# Reading a nanobody interface on a Nocardia DUF3558 protein

The target is a DUF3558 domain-containing protein from Nocardia, possibly just one domain of it. The binder is a nanobody.

Target sequence: MAVLGAMSLVAGCGTDSAGKATPSTSTDTSTATAALWDPCTAIPDSVLLKVGVDPATEKSGVGGIEEPGFKICSWNNDDFSIGIFSTNHSVDEFENKPDNTQLRDVSVAGRSAVEHRLASDRFDEVCGLIVPADQGAVQILLRNRSSSKNVVAPCDRVATVGSQVVPTFPE

Starting nanobody: QVQLAESGGGLVQPGGSLRLSCSASGGINDFYYAGWYRQAPGKQRELVASIYLLFFESTNYADSVKGRFTISRDNVEKRVYLEMNNLKPEDTAVYYCNADNLYDHYWGQGTQVTVSS

Here is the predicted structure of the unmutated complex.
């Protein structure tokens, strides 16, 4: 009977799922953060070693603090550090931050990205990549050590790092 | 080498105010994070206030100081401040500044704050 099929569509689709889902998503930023792709667990040590950072230097968060709407992981070596920032903020939101400057559309490992500097970067040590993802975005921030004798422009270095780590990023 | 230095500690009566300052020597570029911690005798070091400069500038406070203490920064002088108002005897501690640039953690030597009548 065609009537049974119409009843299933009305009962299954319209009212229960939409109404209940909306209140729970509006009340808990910590739940949204917990659902983010986690660079500390998702990026294999083999990729980190190819990049040249030491997996034993892994740190979660910044200053021991978790930031709502972010999962943050960082690693370093004697020459540079990388921070990977998984977030539910959009690429457009990053582009509108006043400290993000010199924005340039690039391609990294076949994915679209935005390269940027920081206005606060007095010594030209930092370059970043912002890669769109279904959850929002993943940002790479690379900082050169001022004491390093291996001088590489930070945007060249972040492009090399990105070629290895971006394939691990979520869609 | 980067070194952090705290100043502004001292002896104050209950209800009084102090302003702590943290500065970096050695020409540091920037921090993604700066914080004030305190340690009372026989206690573990605890976070008091932090300022975070990643996506937006944001501040965070321990419940025990919220509404009484204010963290701020001076972009020109590259300093971090802790304004402490309505001080209580339980605020007595050595106060340390901390900064993090994803690469290194820096700690100051500490400044004593004593609140007593």
């Amino acid at each position: 009977m065609a009537v049974l099929g119409a009843m299933s569509l009305v009962a299954g689709c319209g009212t229960d799922s939409a109404g209940k889902a909306t209140p729970s998503t509006s009340t808990d930023t910590s739940t949204a953060t917990a659902a983010l792709w986690d660079p500390c667990t998702a990026i294999p040590d083999s990729v980190l070693l190819k990049v040249g950072v030491d997996p034993a230097t892994e740190k979660s968060g910044v200053g021991g603090i978790e930031e709502p709407g972010f999962k943050i992981c960082s690693w370093n070596n004697d020459d540079f550090s990388i921070g990977i920032f998984s977030t539910n903020h959009s690429v457009d939101e990053f582009e509108n931050k006043p400290d993000n400057t010199q924005l340039r559309d690039v391609s990294v490992a076949g994915r679209s990205a935005v390269e940027h500097r920081l206005a606060s970067d007095r010594f030209d040590e930092v370059c970043g990549l912002i890669v769109p993802a279904d959850q929002g975005a993943v940002q790479i921030l690379l900082r050169n050590r001022s004491s390093s004798k291996n001088v590489v422009a930070p945007c060249d270095r972040v492009a090399t790092v990105g070629s290895q780590v971006v394939p691990t990023f979520p869609e | 080498q980067v070194q952090l230095a705290e100043s502004g500690g001292g002896l104050v009566q209950p209800g009084g105010s102090l302003r702590l300052s943290c500065s970096a020597s050695g020409g540091i570029n920037d921090f993604y994070y700066a914080g004030w911690y305190r340690q009372a005798p026989g206690k573990q070091r605890e976070l008091v206030a932090s300022i975070y400069l990643l996506f937006f500038e944001s501040t965070n406070y321990a419940d025990s100081v919220k509404g009484r203490f204010t963290i701020s920064r001076d972009n020109v002088e590259k300093r971090v401040y802790l304004e402490m108002n309505n001080l209580k005897p339980e605020d007595t501690a050595v106060y340390y500044c901390n900064a993090d640039n994803l690469y290194d953690h820096y700690w100051g030597q500490g400044t004593q704050v004593t609140v007593s009548s």

The site is a face of strands carrying F70, I72, F85, L141 and R143, bordered by a loop from K59 to E67 and a helix holding E93 and F94. Names like these mean target residues unless marked as the binder's. Numbering is sequential along each chain, with no antibody scheme.

Structures and outcomes here are all computed, so a prediction decides each comparison, never an assay. Each mutant is built on the best design so far, called the reference, and judged against it.

## The edges of the site

The first mutant changes G to H at position 27 and D to E at position 100. The glycine only grazes F123, while the aspartate forms a salt bridge with K59, touches V62 and hydrogen-bonds to the G63 backbone. Predicted affinity is maintained, and the reference stays. In a shifted pose, the histidine reaches F123, E125 and S146, and the longer acid keeps G63 but loses K59 and V62. Gains and losses may cancel.

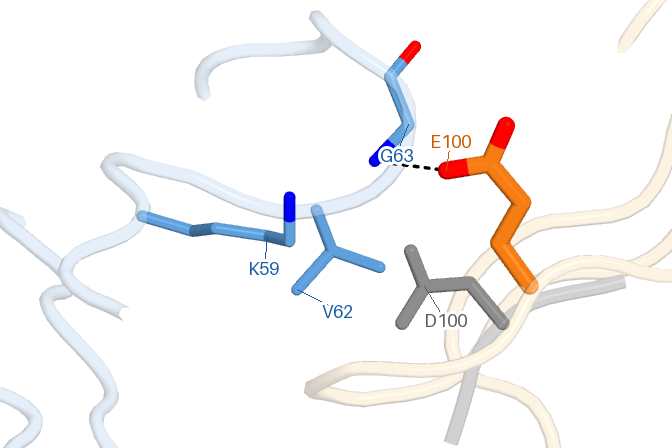
D to E at position 100 beside K59, V62 and G63, with the old side chain gray, the new one orange and the target's residues blue. Here and below, any dashes link polar atoms that lie close in one sampled model; the text follows the consensus of the predictions, so the two can differ.

Next come G to N at position 27, Y to R at 32 and F to A at 55. The glycine is marginal, the tyrosine rests on L141, and the phenylalanine sits among F70, H89, E93, F94 and K97. For this mutant, predicted binding is lower, and it is dropped. The model cannot place it reliably, so blaming the two lost rings is only a guess.

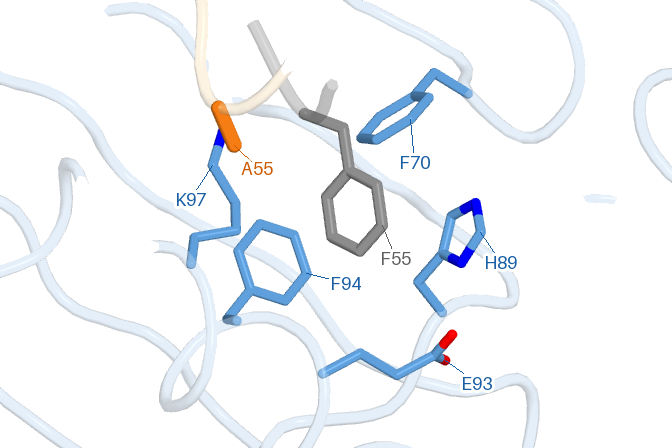
F to A at position 55, laid onto the earlier design's pose, with F70, H89, E93, F94 and K97.

Another pairs G to L at position 27, near F123, with L to S at 54, where leucine lies against F85 and its backbone bonds to K97. The change is predicted to be neutral for binding and is not kept. The new leucine meets F123, and the serine finds no lasting partner. As the pose moves, binder F55 takes over F85, perhaps compensating.

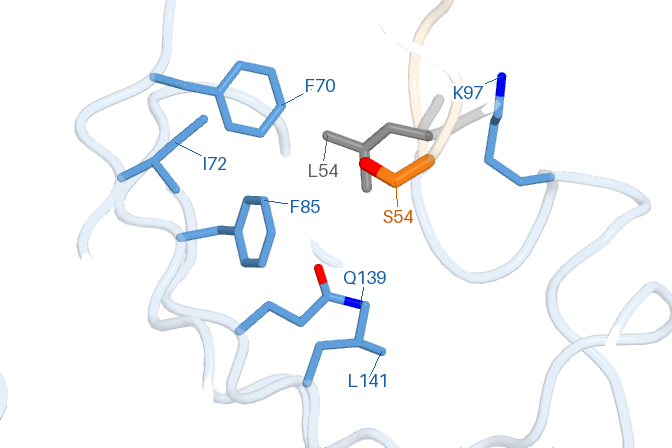
L to S at position 54, with F70, F85, K97 and L141.

## The aromatic contacts

Now we change F to V at position 55 and Y to F at 103. The phenylalanine fills the patch by the helix, and the tyrosine lies along S81 and hydrogen-bonds to R145 and the N77 backbone. In the modelled complex this pair enhances affinity, and it becomes the reference. The valine touches F94, the new ring keeps S81 and R145, and binder S58 gains a hydrogen bond to E67. Both residues make fewer contacts, so the shifted pose may be what helps.

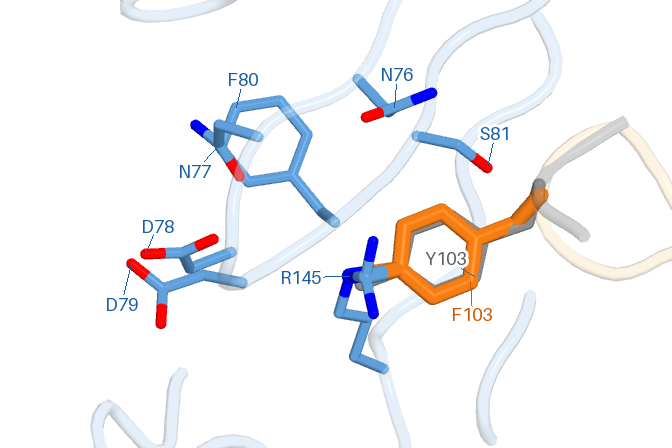
Y to F at position 103, with N76, N77, F80, S81 and R145.

The following mutant changes Y to F at both 33 and 52. The first tyrosine covers V62, G63 and I65. The second touches V62, I65 and E67 and hydrogen-bonds to that loop's backbone. Predicted binding is enhanced, and both mutations carry forward. The rings keep their neighbours although the hydrogen bonds go. Burying a hydroxyl means stripping away its water, so plain rings may suit this greasy loop better.

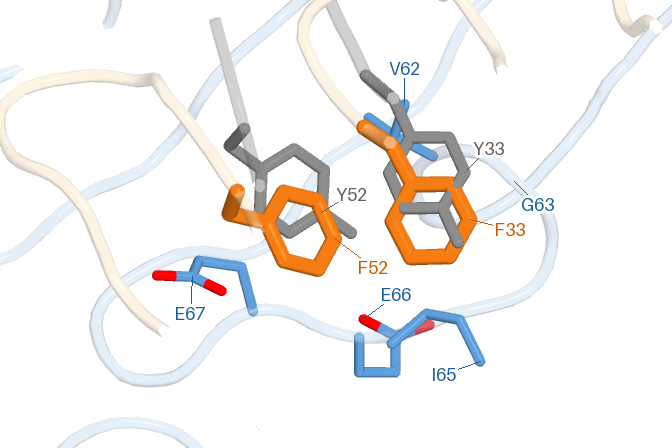
Y to F at positions 52 and 33, with V62, G63, I65 and E67.

## The charged rim and CDR3

Here the mutations are N to E at position 29, L to D at 53 and S to T at 58. The asparagine skims S120, R122 and F123, the leucine brushes K97, and the serine bonds to E67. The mutant behaves as an improved binder in the prediction and becomes the reference. The glutamate stays peripheral, the threonine keeps its bond, and the aspartate forms a salt bridge with K97. That charge pair is a plausible but unisolated cause.

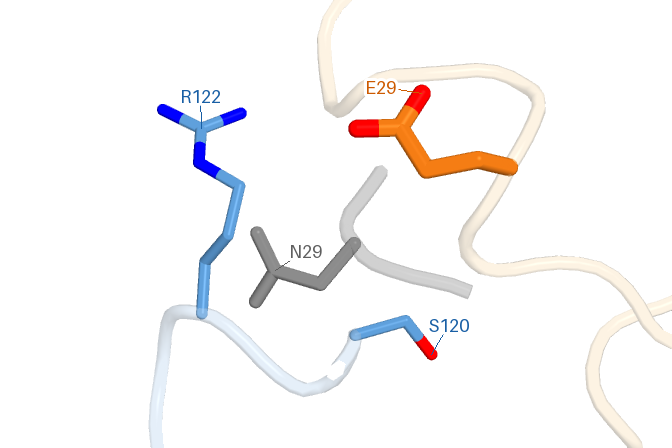
N to E at position 29 near S120 and R122, with the old binder laid onto the new pose.

In CDR3, we try N to W at position 101, F to Y at 103 and D to T at 104. The asparagine just reaches R143, the ring contacts F80, S81, R143 and R145, and the aspartate skirts K59. Predicted affinity decreases sharply, so the reference stands. The tryptophan meets V126 and R143, the tyrosine trades F80 for N76, and the threonine has no stable contact. Binder D100 loses its salt bridge, suggesting that the added bulk unsettles the loop.

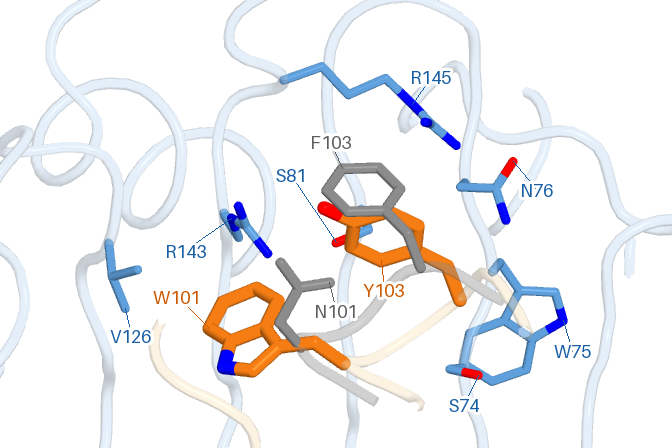
F to Y at position 103 and N to W at 101, with N76, S81, V126, R143 and R145.

## The strand face

Two leucines change next: L to H at position 54 and L to G at 102. The first contacts F70, F85 and F94, and the second F85 and L141. For this pair, computed binding is higher, giving a new reference. The histidine keeps those aromatic neighbours and adds a hydrogen bond to Q139. The glycine touches little, but binder F103 now settles against I82, L141 and L142. Removing one side chain may let its neighbour fit better.

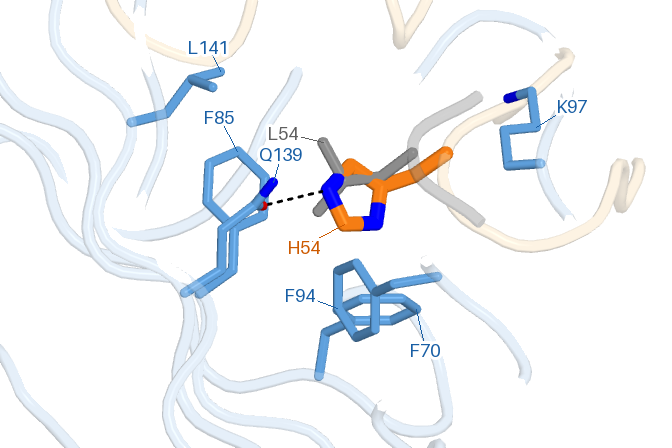
L to H at position 54, with F70, F85, F94 and Q139.

Then come Y to I at position 32, F to D at 56, N to D at 101 and H to N at 105. The old residues touch F85 and L141, H89 and E93, R143 (faintly), and G63, respectively. The change is predicted to help binding, and all four are kept. The isoleucine holds F85, while the new asparagine makes little contact. The aspartate at 101 forms a salt bridge with R143, which may help offset placing the other aspartate near the like-charged E93.

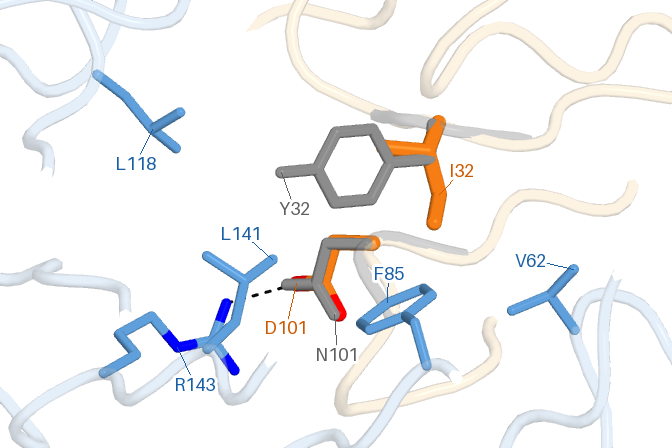
Y to I at position 32 and N to D at 101, with F85, L141 and R143.

## Between the V62 loop and R143

This mutant combines F to N at position 52, N to H at 98, D to W at 100 and F to Q at 103. The ring at 52 spans V62, E67, F70 and I72, and the asparagine grazes G63. The aspartate holds K59 and G63, and the ring at 103 lies on S81, I82 and L141 to R143. In the modelled complex, the set greatly reduces affinity and is discarded. The pose moves, with histidine and tryptophan against V62 and glutamine bonding to S81. Position 52 nearly loses contact, and the new interactions apparently cannot replace two rings and an acid.

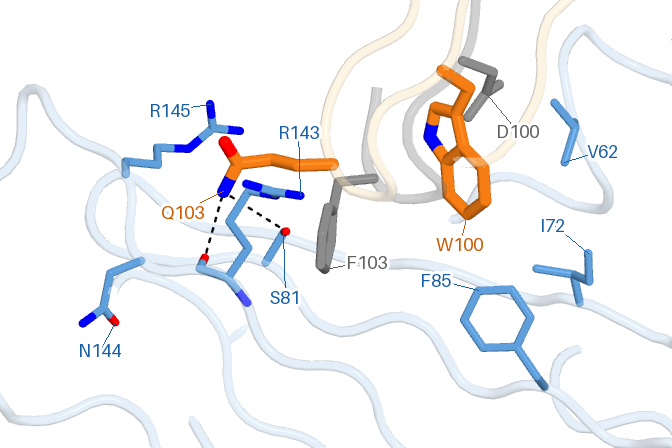
F to Q at position 103 and D to W at 100, with V62, S81, F85 and R143.

We next change S to N at position 50, D to T at 100 and F to I at 103. The serine lies loosely by I65 and E67, the aspartate pairs with K59, and the ring reaches L141 and L142. Predicted binding is much diminished, leaving the reference unchanged. The asparagine bonds to E67, but threonine retains only V62, and isoleucine only S81 and R143. Hydrophobicity alone may not replace a flat ring's reach.

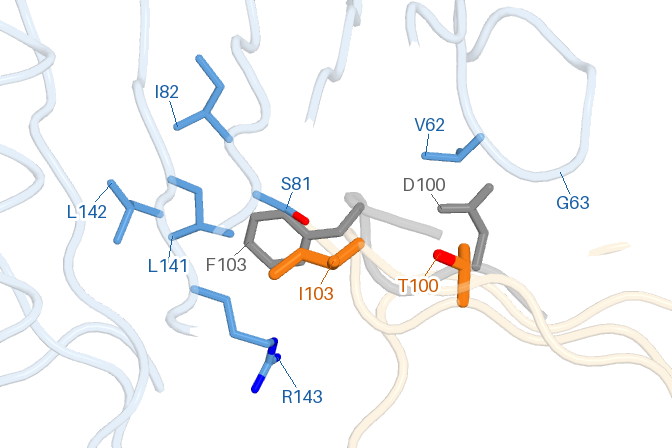
F to I at position 103 and D to T at 100, with V62, G63, S81, L141 and R143.

Another set is D to P at position 30, I to V at 32, F to L at 33 and V to T at 55. These residues touch S120 (lightly), F85, the V62 loop, and F70 plus the helix, respectively. The mutant behaves as a badly compromised binder in the prediction and is set aside. The proline stays peripheral, while position 32 loses F85, 33 loses G63 and 55 loses F70. Several small losses of nonpolar contact probably add up.

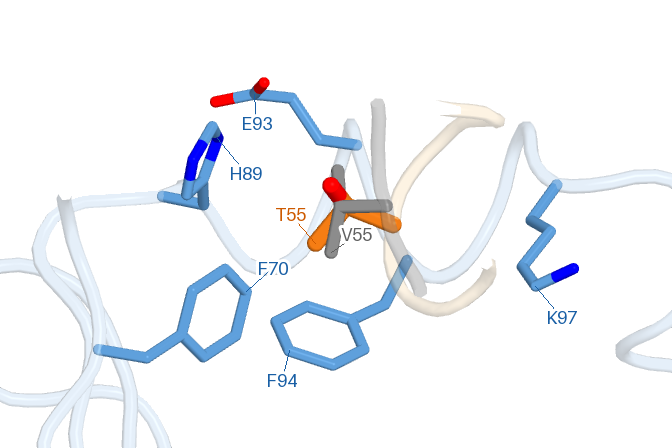
V to T at position 55, with F70, H89, E93 and F94.

Back in CDR3, the mutations are D to P at position 101, G to E at 102 and F to M at 103. The aspartate pairs with R143, the glycine hovers over the strands, and the ring rests on them. Predicted affinity falls steeply, and nothing is kept. In the altered pose, proline lies by V62 and G63, glutamate touches little, and methionine meets only R145. Binder D100 also loses its partners, so the loop's shape has probably changed.

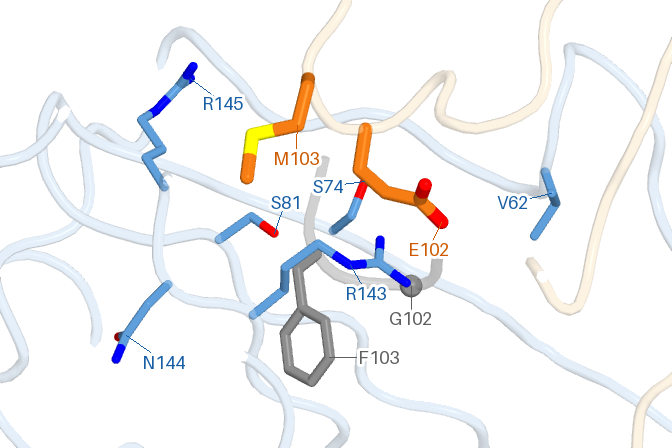
F to M at position 103 and G to E at 102, with V62, S81, R143 and R145, and the old binder laid onto the new pose.

## Around F70 and F85

Now come F to L at position 52, whose ring reaches from V62 to F70 and I72, and D to M at 100, the partner of K59 and G63. For this pair, predicted binding is far lower, so the reference holds. Leucine misses F70 and I72, and methionine touches the loop without the polar bonds. The pose shifts and binder F103 leaves L141 and L142, suggesting that these contacts depend on one another.

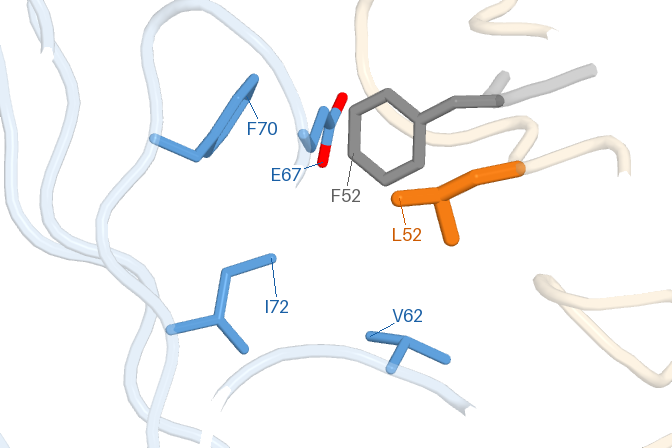
F to L at position 52, with V62, E67, F70 and I72.

The next mutant has H to N at position 54, N to G at 98 and D to Y at 100. The histidine contacts F70, F85 and Q139, the asparagine brushes G63, and the aspartate grips K59 and G63. The change is predicted to hurt binding severely and is dropped. The new asparagine keeps the Q139 bond but loses F85, and the glycine makes no lasting contact. Tyrosine bonds to S74, probably a poor trade for the acid's partners.

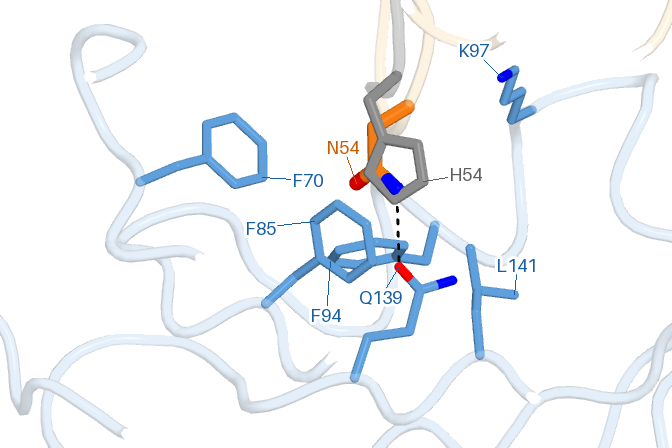
H to N at position 54, with F70, F85 and Q139.

F to L at position 52 returns, now with H to S at 54. Both old rings touch F70, with the first also on V62 and I72 and the second on F85 and Q139. In the modelled complex this pair strongly reduces affinity and is not kept. Leucine retains E67 and F70, and serine only F70. Serine was tolerated earlier, when a neighbour took over F85, but no such substitute appears here.

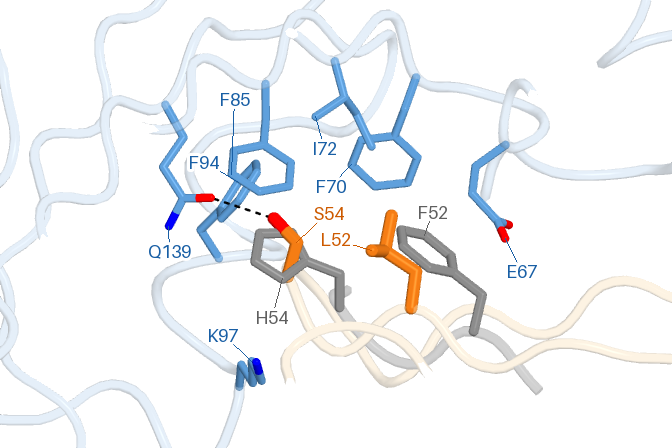
H to S at position 54 and F to L at 52, with E67, F70, I72, F85 and Q139.

Then we change I to V at position 32, which touches F85, and F to Q at 52, which covers V62, E67, F70 and I72. Predicted binding is greatly diminished, and the reference remains. Valine loses F85, while glutamine keeps E67 and bonds to the P68 backbone. Binder D53 also loses its salt bridge. A hydrogen bond seems a poor substitute for the ring's nonpolar coverage.

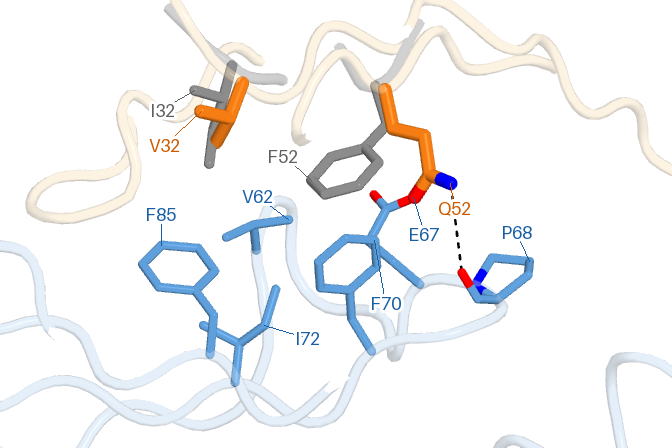
F to Q at position 52 and I to V at 32, with V62, E67, P68, F70, I72 and F85.

This mutant changes D to S at position 30, which skims S120, and H to L at 54, which contacts F70, F85 and Q139. It behaves as a binder equivalent to the reference in the prediction and is not adopted. The serine stays marginal, and leucine covers F70, F85 and F94 without the Q139 bond. That bond therefore looks dispensable, hinting that the earlier gain with histidine owed more to the accompanying glycine at 102.

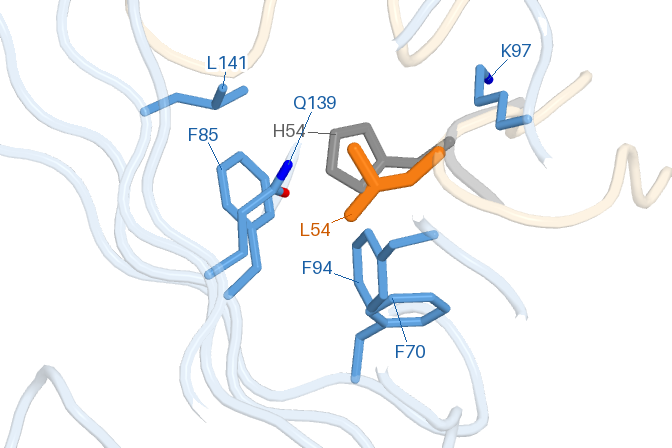
H to L at position 54, with F70, F85, F94 and Q139.

## What this target asks of a binder

The best design is the reference that introduced binder I32, D56, D101 and N105. Its predicted binding is far better than the starting nanobody's, and its interface is modelled with confidence.

Final nanobody: QVQLAESGGGLVQPGGSLRLSCSASGGIEDFIFAGWYRQAPGKQRELVASIFDHVDETTNYADSVKGRFTISRDNVEKRVYLEMNNLKPEDTAVYYCNADDGFDNYWGQGTQVTVSS

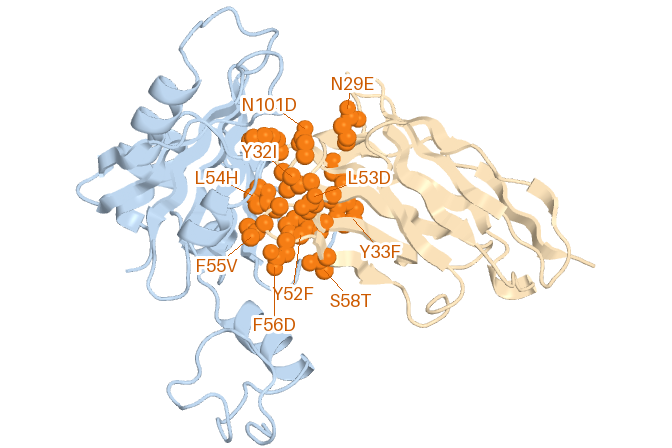
The whole final complex, with the target pale blue, the binder pale orange and side chains that differ from the start as orange spheres.

Mutations always came in groups, so single-position lessons are inferences. The predictions favor phenylalanine at three binder positions: 33 on V62, G63 and I65, 52 reaching F70 and I72, and 103 against I82, L141 and L142, with glycine beside it at 102. Between them, they favor isoleucine at 32, histidine or leucine at 54, and valine at 55, covering F85, F70 and F94.

Around this nonpolar core, they favor aspartates facing the target's positive charges: 53 with K97, 100 with K59, and 101 and 104 with R143. Glutamate at 100 was tolerated in the starting design, but every mutant with an uncharged residue there fared far worse in the predictions.

They disfavor replacing the rings at 52 and 103 with aliphatic or polar side chains, trimming the residues that cover F85, and trading broad nonpolar contact for a stray hydrogen bond.